# Substitutions in a minibinder against DMP19

The binder covered a mostly helical surface on a *Variovorax* protein containing a DNA mimic protein DMP19 C-terminal domain. This surface mixed exposed hydrophobic side chains with charged and polar ones, and the 69-residue minibinder lay against it mainly through its first helix.

Target sequence: MPNIEDFSSLSTEELVQALSISLYEPPLNRLRETLASRPEVFRVLTLVLDFDTEVSMSGILGFLENSTGQWLSETIEAFDLISANETAGILRRVHQAMNRHGITPTTLRSEVNAGTLYDVVSFGELHGAKSQAMSREVMQIAGDLYVGNPGSQEEPWRLLYEYVEPRRQQLLDVLSQI

Starting binder: MGGIADLFYKKAARKASEGPENELKKDIKKIYELYEKTKDEKDKEKLKKALDKFFEKFPEYYEKYKKLQ

Here is the predicted structure of the unmutated complex.
């Protein structure tokens, strides 16, 4: 298990980079069980890392249909809290598009959980024709979105590091509870 | 570890912790397919290392998923 003293000697960027792996592994992955009740810095860090990982692997539609989508509102807030306002704005438009089509992350997740087919299944095949109009609108809004969007001068990684730096001790305190 | 192998590992580790397991199986099957299609030996080694690390950290899945290759 990582020692709190090992984390405490890292720069903030090094700490975030180490946690980008360690938060997904035992024992620290257990902290996610109570994510909603954890200090803001831990929740913000976890949600930005989860967004980056899922969108990079599966795109915005994958983010919405997997466990990450259950935290869409909190993920938007996380990007607002680090001052990544362009990213938060794009995600807000995604959320609004879903609402206009009467589709929620809970609905998408239930369909994933109920599915018996998981090879070569497209978003439309899994969620049905009613979701196709929503997915087309979402892809127009955020199809190329990821942390560090090359079409923007926003620097979400730098903003995350700046957000964490003054909150390092709170973060380290959370890590020590395991 | 960077790139696609690192992203695979993080995603698989999250799914091993949260479920559902059918999504984890899908991801592991996809990475085995990438391993077979990839010609660059350094990229193949990165993919193999990511799988090995996943099974080291989550050994309960090794017997279930080693055959998807």
């Amino acid at each position: 298990m990582p020692n709190i003293e090992d984390f405490s000697s890292l720069s903030t960027e090094e700490l975030v980079q180490a946690l980008s792996i360690s938060l997904y592994e035992p024992p620290l992955n257990r902290l996610r069980e109570t994510l909603a009740s954890r200090p803001e810095v831990f929740r913000v860090l976890t949600l930005v890392l989860d967004f980056d990982t899922e969108v990079s692997m599966s795109g915005i539609l994958g983010f919405l249909e997997n466990s990450t989508g259950q935290w869409l509102s909190e993920t938007i807030e996380a990007f607002d809290l680090i001052s990544a306002n362009e990213t938060a704005g794009i995600l807000r438009r995604v959320h609004q598009a879903m609402n206009r089509h009467g589709i929620t992350p809970t609905t998408l997740r239930s369909e994933v959980n109920a599915g018996t087919l998981y090879d070569v299944v497209s978003f439309g095949e899994l969620h049905g024709a009613k979701s196709q109009a929503m997915s087309r609108e979402v892809m127009q809004i955020a199809g190329d979105l990821y942390v560090g969007n090359p079409g923007s001068q926003e620097e979400p990684w730098r903003l995350l590091y700046e957000y964490v730096e003054p909150r390092r001790q709170q973060l380290l305190d959370v890590l020590s509870q395991i | 570890m960077g790139g696609i192998a690192d992203l695979f590992y993080k995603k698989a580790a999250r799914k091993a912790s949260e479920g559902p397991e059918n999504e984890l199986k899908k991801d592991i099957k996809k990475i085995y397919e990438l391993y077979e299609k990839t010609k660059d030996e350094k990229d193949k080694e990165k993919l193999k290392k990511a799988l090995d690390k996943f099974f080291e950290k989550f050994p309960e899945y090794y017997e279930k998923y080693k055959k998807l290759q």

All structures here were predictions, and the binding outcomes were computed from them, not measured.

## E18M

The binder's Glu18, in helix 1, formed a salt bridge with target Arg32 and a hydrogen bond with Ser67. Methionine underperformed the starting design in silico and was dropped. The variant could not be placed reliably on the target, perhaps because a nonpolar side chain replaced neither interaction.

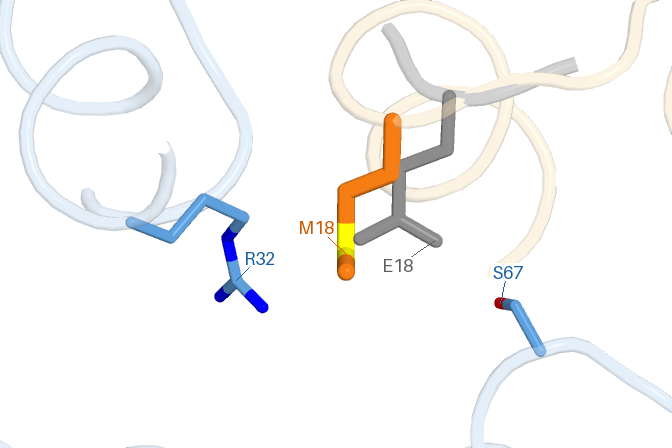
E18M beside target Arg32 and Ser67, with the old side chain gray, the new one orange and target residues blue. These views use one predicted model apiece and draw its polar contacts as dashes; the text follows the consensus of the predictions, so the two can differ.

## K53I

Lys53, in the binder's third helix, paired with target Glu25. Predicted affinity fell with isoleucine, so lysine stayed. The binding mode became uncertain, plausibly because the target's carboxylate lost a charged partner.

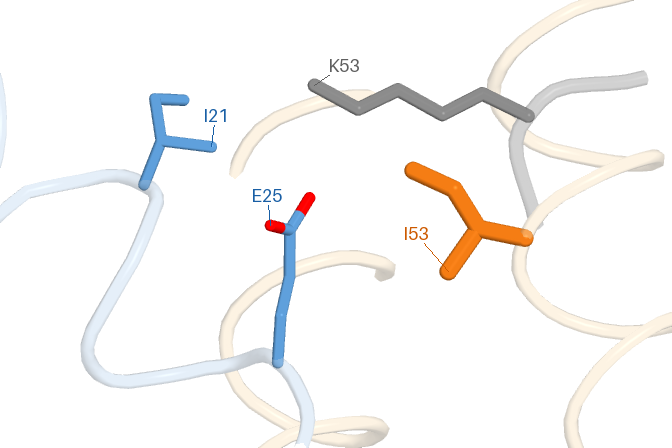
K53I laid onto the earlier design's pose, with target Ile21 and Glu25.

## D6E

Asp6, in binder helix 1, only grazed target Ile21. Glutamate was predicted to strengthen binding, and this variant became the best design so far. Glu6 packed against Ile21, probably thanks to its extra methylene. Binder Lys10 also gained a hydrogen bond to the backbone of target Ser20, although contacts with target Arg109 and Val112 were lost.

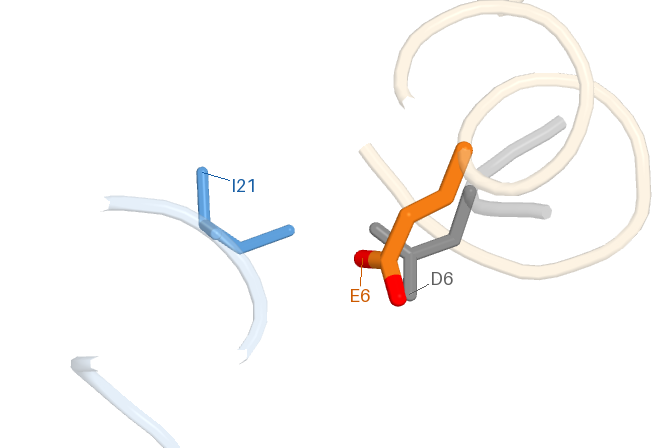
D6E next to target Ile21.

## F8R

The binder's Phe8, also in helix 1, rested against target Met57. With arginine, the variant was expected to be a much weaker binder and was discarded. No dependable pose emerged; a charged group was probably a poor substitute for an aromatic ring against methionine's nonpolar side chain.

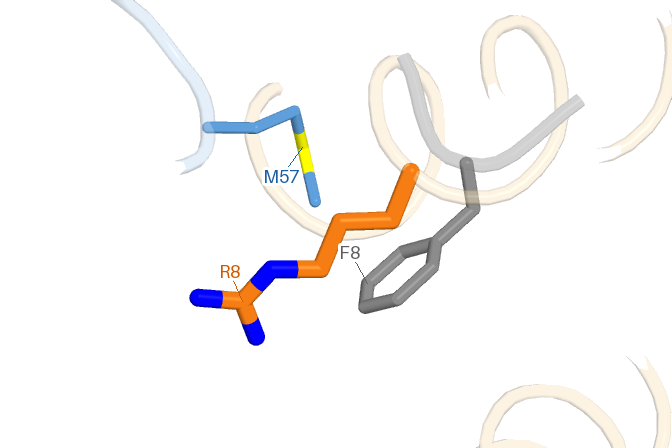
F8R laid onto the earlier design's pose, with target Met57.

## P20N

Pro20, in the binder loop after helix 1, lightly brushed target Arg109 and Asn113. Asparagine was far superior by the score and was carried forward with D6E.

Asn20 itself only skimmed Arg109. Elsewhere, binder Lys11 packed against target Glu54, Ser17 against target Asn29, and Lys57 formed a salt bridge with target Glu25, while contacts with target Ser58 and Leu117 disappeared. Removing proline's backbone constraint may have let the helices settle more favorably.

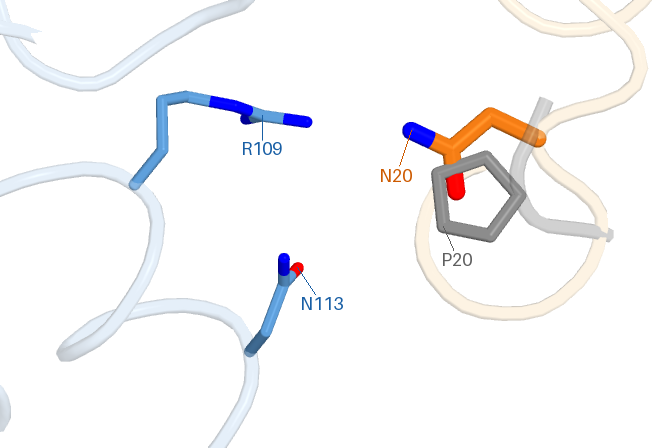
P20N near target Arg109 and Asn113.

## E18F

In the best design so far, binder Glu18 retained its hydrogen bond to target Ser67. Phenylalanine was predicted to weaken binding greatly and was not kept. As with methionine, the pose was unreliable, suggesting that this polar site disfavored hydrophobic side chains.

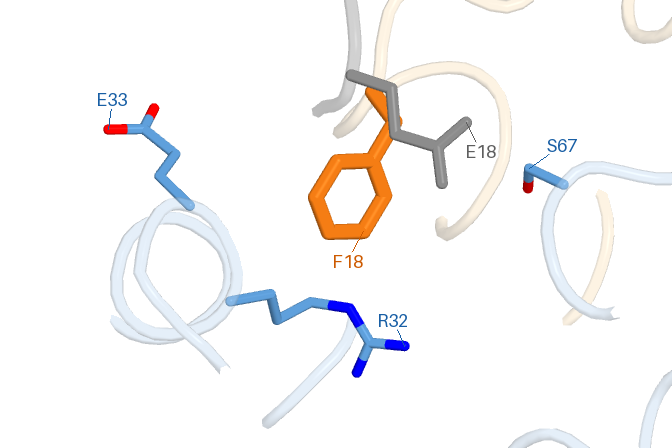
E18F with target Arg32, Glu33 and Ser67.

## L7N

From helix 1, binder Leu7 nestled against target Thr53, Ser56 and Met57. The asparagine variant was inferior by the score, so leucine remained. Asn7 kept only the Met57 contact, and its polar amide probably filled the patch less well. A restored salt bridge between binder Glu18 and target Arg32 did not compensate.

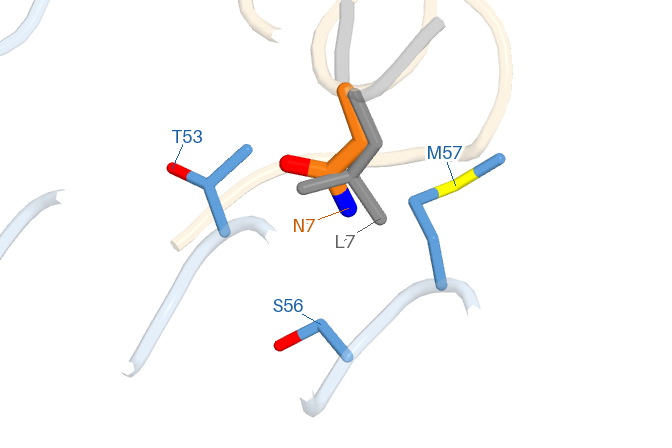
L7N facing target Thr53, Ser56 and Met57.

## F58Y

Phe58, in a binder loop beyond helix 3, lay against target Pro26. Tyrosine underperformed in silico and was set aside. Yet Tyr58 preserved that packing and added hydrogen bonds to target Asn29 and the backbone of Tyr24. The contacts did not explain the decline, though stripping water from a hydroxyl can cost more than its new bonds repay.

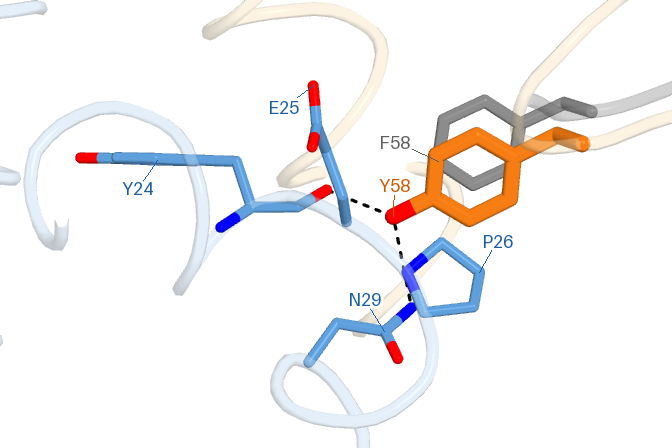
F58Y among target Tyr24, Glu25, Pro26 and Asn29.

## F58M

The same binder phenylalanine on target Pro26 was next replaced with methionine. Predicted affinity fell sharply, and Phe58 was retained. Met58 still met Pro26, but binder Lys57 lost its salt bridge to target Glu25, despite new contacts with target Ser58 and Leu117. Together with the tyrosine result, this suggested a preference for a rigid, wholly nonpolar ring.

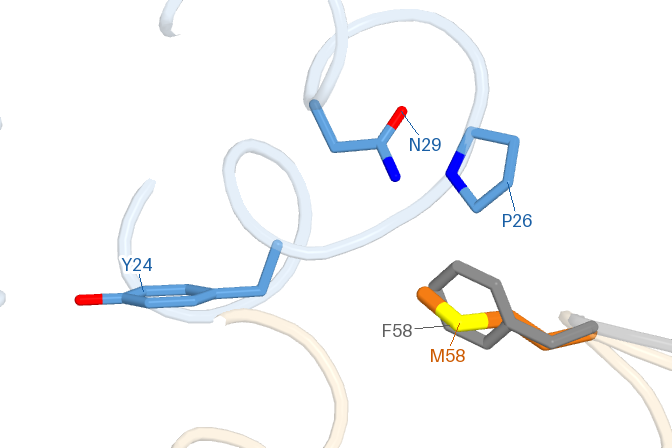
F58M with target Tyr24, Pro26 and Asn29.

## K11R

Lys11, in binder helix 1, packed against target Glu54, formed a salt bridge with it, and hydrogen-bonded to Asn66. Arginine outperformed it in silico and joined the best design so far.

Arg11 kept the salt bridge, packed against target Met57 and hydrogen-bonded to Ser58 instead of Asn66. Its broad guanidinium group probably spanned these neighbors better, outweighing losses such as binder Ile4's packing on Met57.

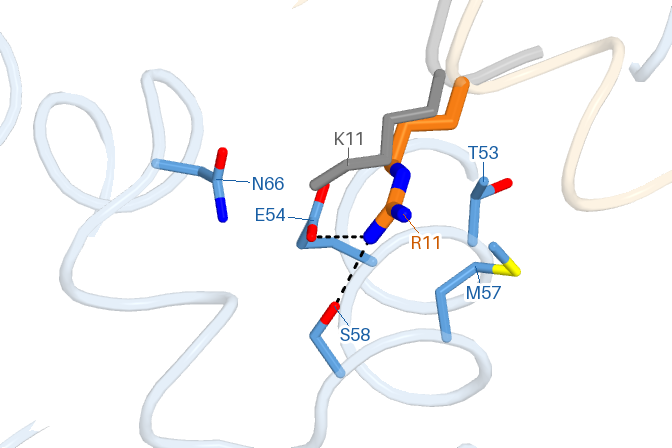
K11R with target Thr53, Glu54, Met57, Ser58 and Asn66.

## K26G

Lys26, in binder helix 2, made only glancing contact with target Leu117 and Tyr118. Glycine left predicted affinity essentially unchanged and was not adopted. Gly26 remained marginally in touch with Tyr118, while binder Glu23 packed against Leu117. The lysine apparently contributed little.

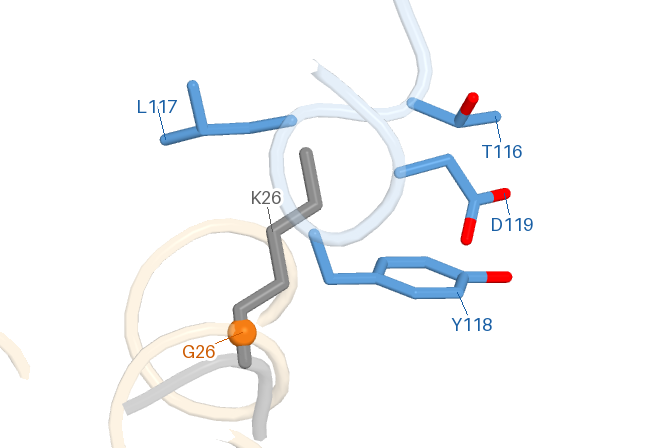
K26G near target Thr116, Leu117, Tyr118 and Asp119.

## N20S

The binder's loop residue Asn20 now sat at the fringe of target Ser67 and Arg109. Serine was about equal by the score, so asparagine stayed. The new side chain had no persistent target contact, suggesting that the earlier gain came from removing proline more than from adding an amide.

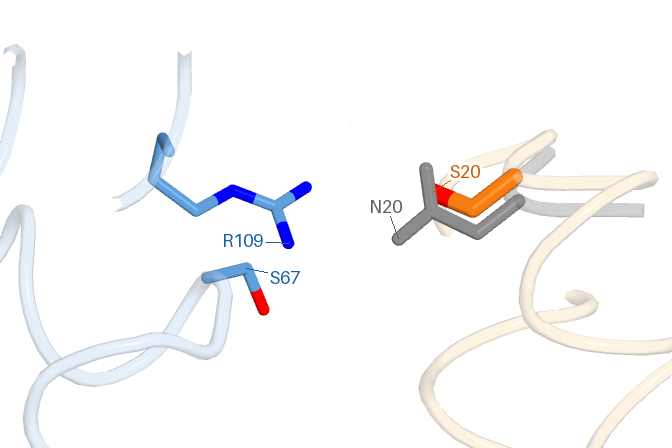
N20S near target Ser67 and Arg109.

## R14G

Arg14, in binder helix 1, formed a salt bridge with target Glu54 and packed against Tyr24 and Arg32, despite sharing the latter's charge. The glycine variant was expected to be a far weaker binder and was rejected.

Gly14 scarcely reached Tyr24, and binder Leu7 lost its packing on target Thr53. Binder Glu18 paired with target Arg32 but also approached the like-charged Asp50. Losing arginine's packing and charge probably caused the drop, and glycine may also have loosened the helix.

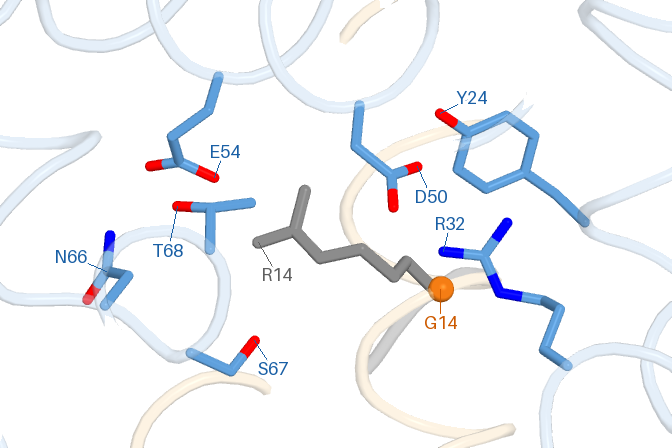
R14G with target Tyr24, Arg32, Asp50, Glu54, Asn66, Ser67 and Thr68.

## E18D

Binder Glu18, still hydrogen-bonded to target Ser67, was shortened to aspartate. The two performed comparably in silico, and glutamate was kept. Asp18 traded that bond for a salt bridge with target Arg32, amid gains and losses elsewhere along helix 1. Unlike methionine and phenylalanine, either acid apparently could find a polar partner here.

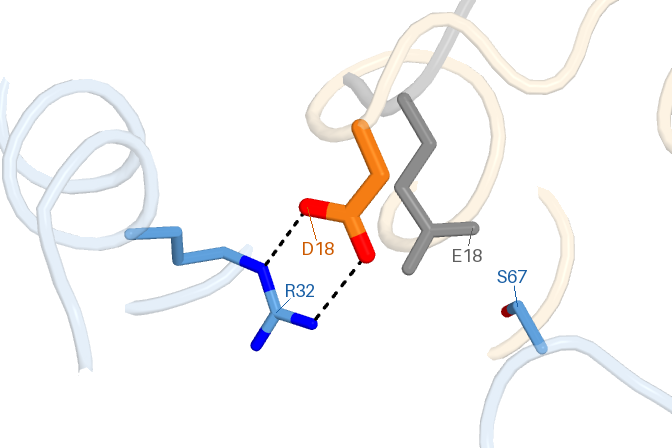
E18D beside target Arg32 and Ser67.

## K26R

Binder Lys26, at the edge of target Leu117 and Tyr118, was changed to arginine. Predicted binding held about level, so lysine remained. Arg26 merely brushed target Val112 and Leu117, and binder Glu18 regained its salt bridge with target Arg32. As with glycine, position 26 seemed too peripheral to matter much.

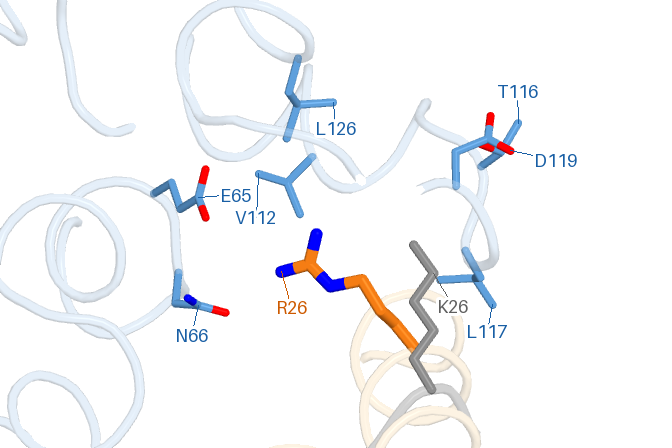
K26R with target Glu65, Asn66, Val112, Thr116, Leu117, Asp119 and Leu126.

## The resulting design

The best design overall combined D6E, K11R and P20N. It had a confidently modelled interface and far outperformed the starting binder in silico.

Final binder: MGGIAELFYKRAARKASEGNENELKKDIKKIYELYEKTKDEKDKEKLKKALDKFFEKFPEYYEKYKKLQ

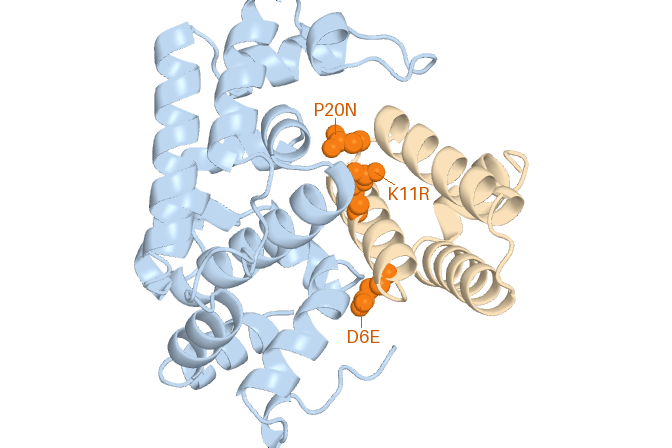
The final complex, with the target pale blue, the binder pale orange and the side chains that differ from the start as orange spheres.

## What the predictions favored on this target

Helix 1 carried most of the interface. The predictions favored hydrophobic binder residues, Leu7 and Phe8, against target Met57, and the longer acid at position 6 to reach target Ile21. Arginines at binder positions 11 and 14 suited target Glu54, combining charge with packing, while position 18 preferred either acid near target Arg32 and Ser67. Farther along the binder, Lys53 complemented target Glu25 and Phe58 suited target Pro26. A small polar residue served at binder position 20, and position 26 was tolerant.

The predictions argued against proline at binder position 20, glycine at 14, polar or charged replacements at 7 and 8, and hydrophobic ones at 18 and 53. They also disfavored exchanging Phe58 for methionine or tyrosine, even when the exchange added hydrogen bonds.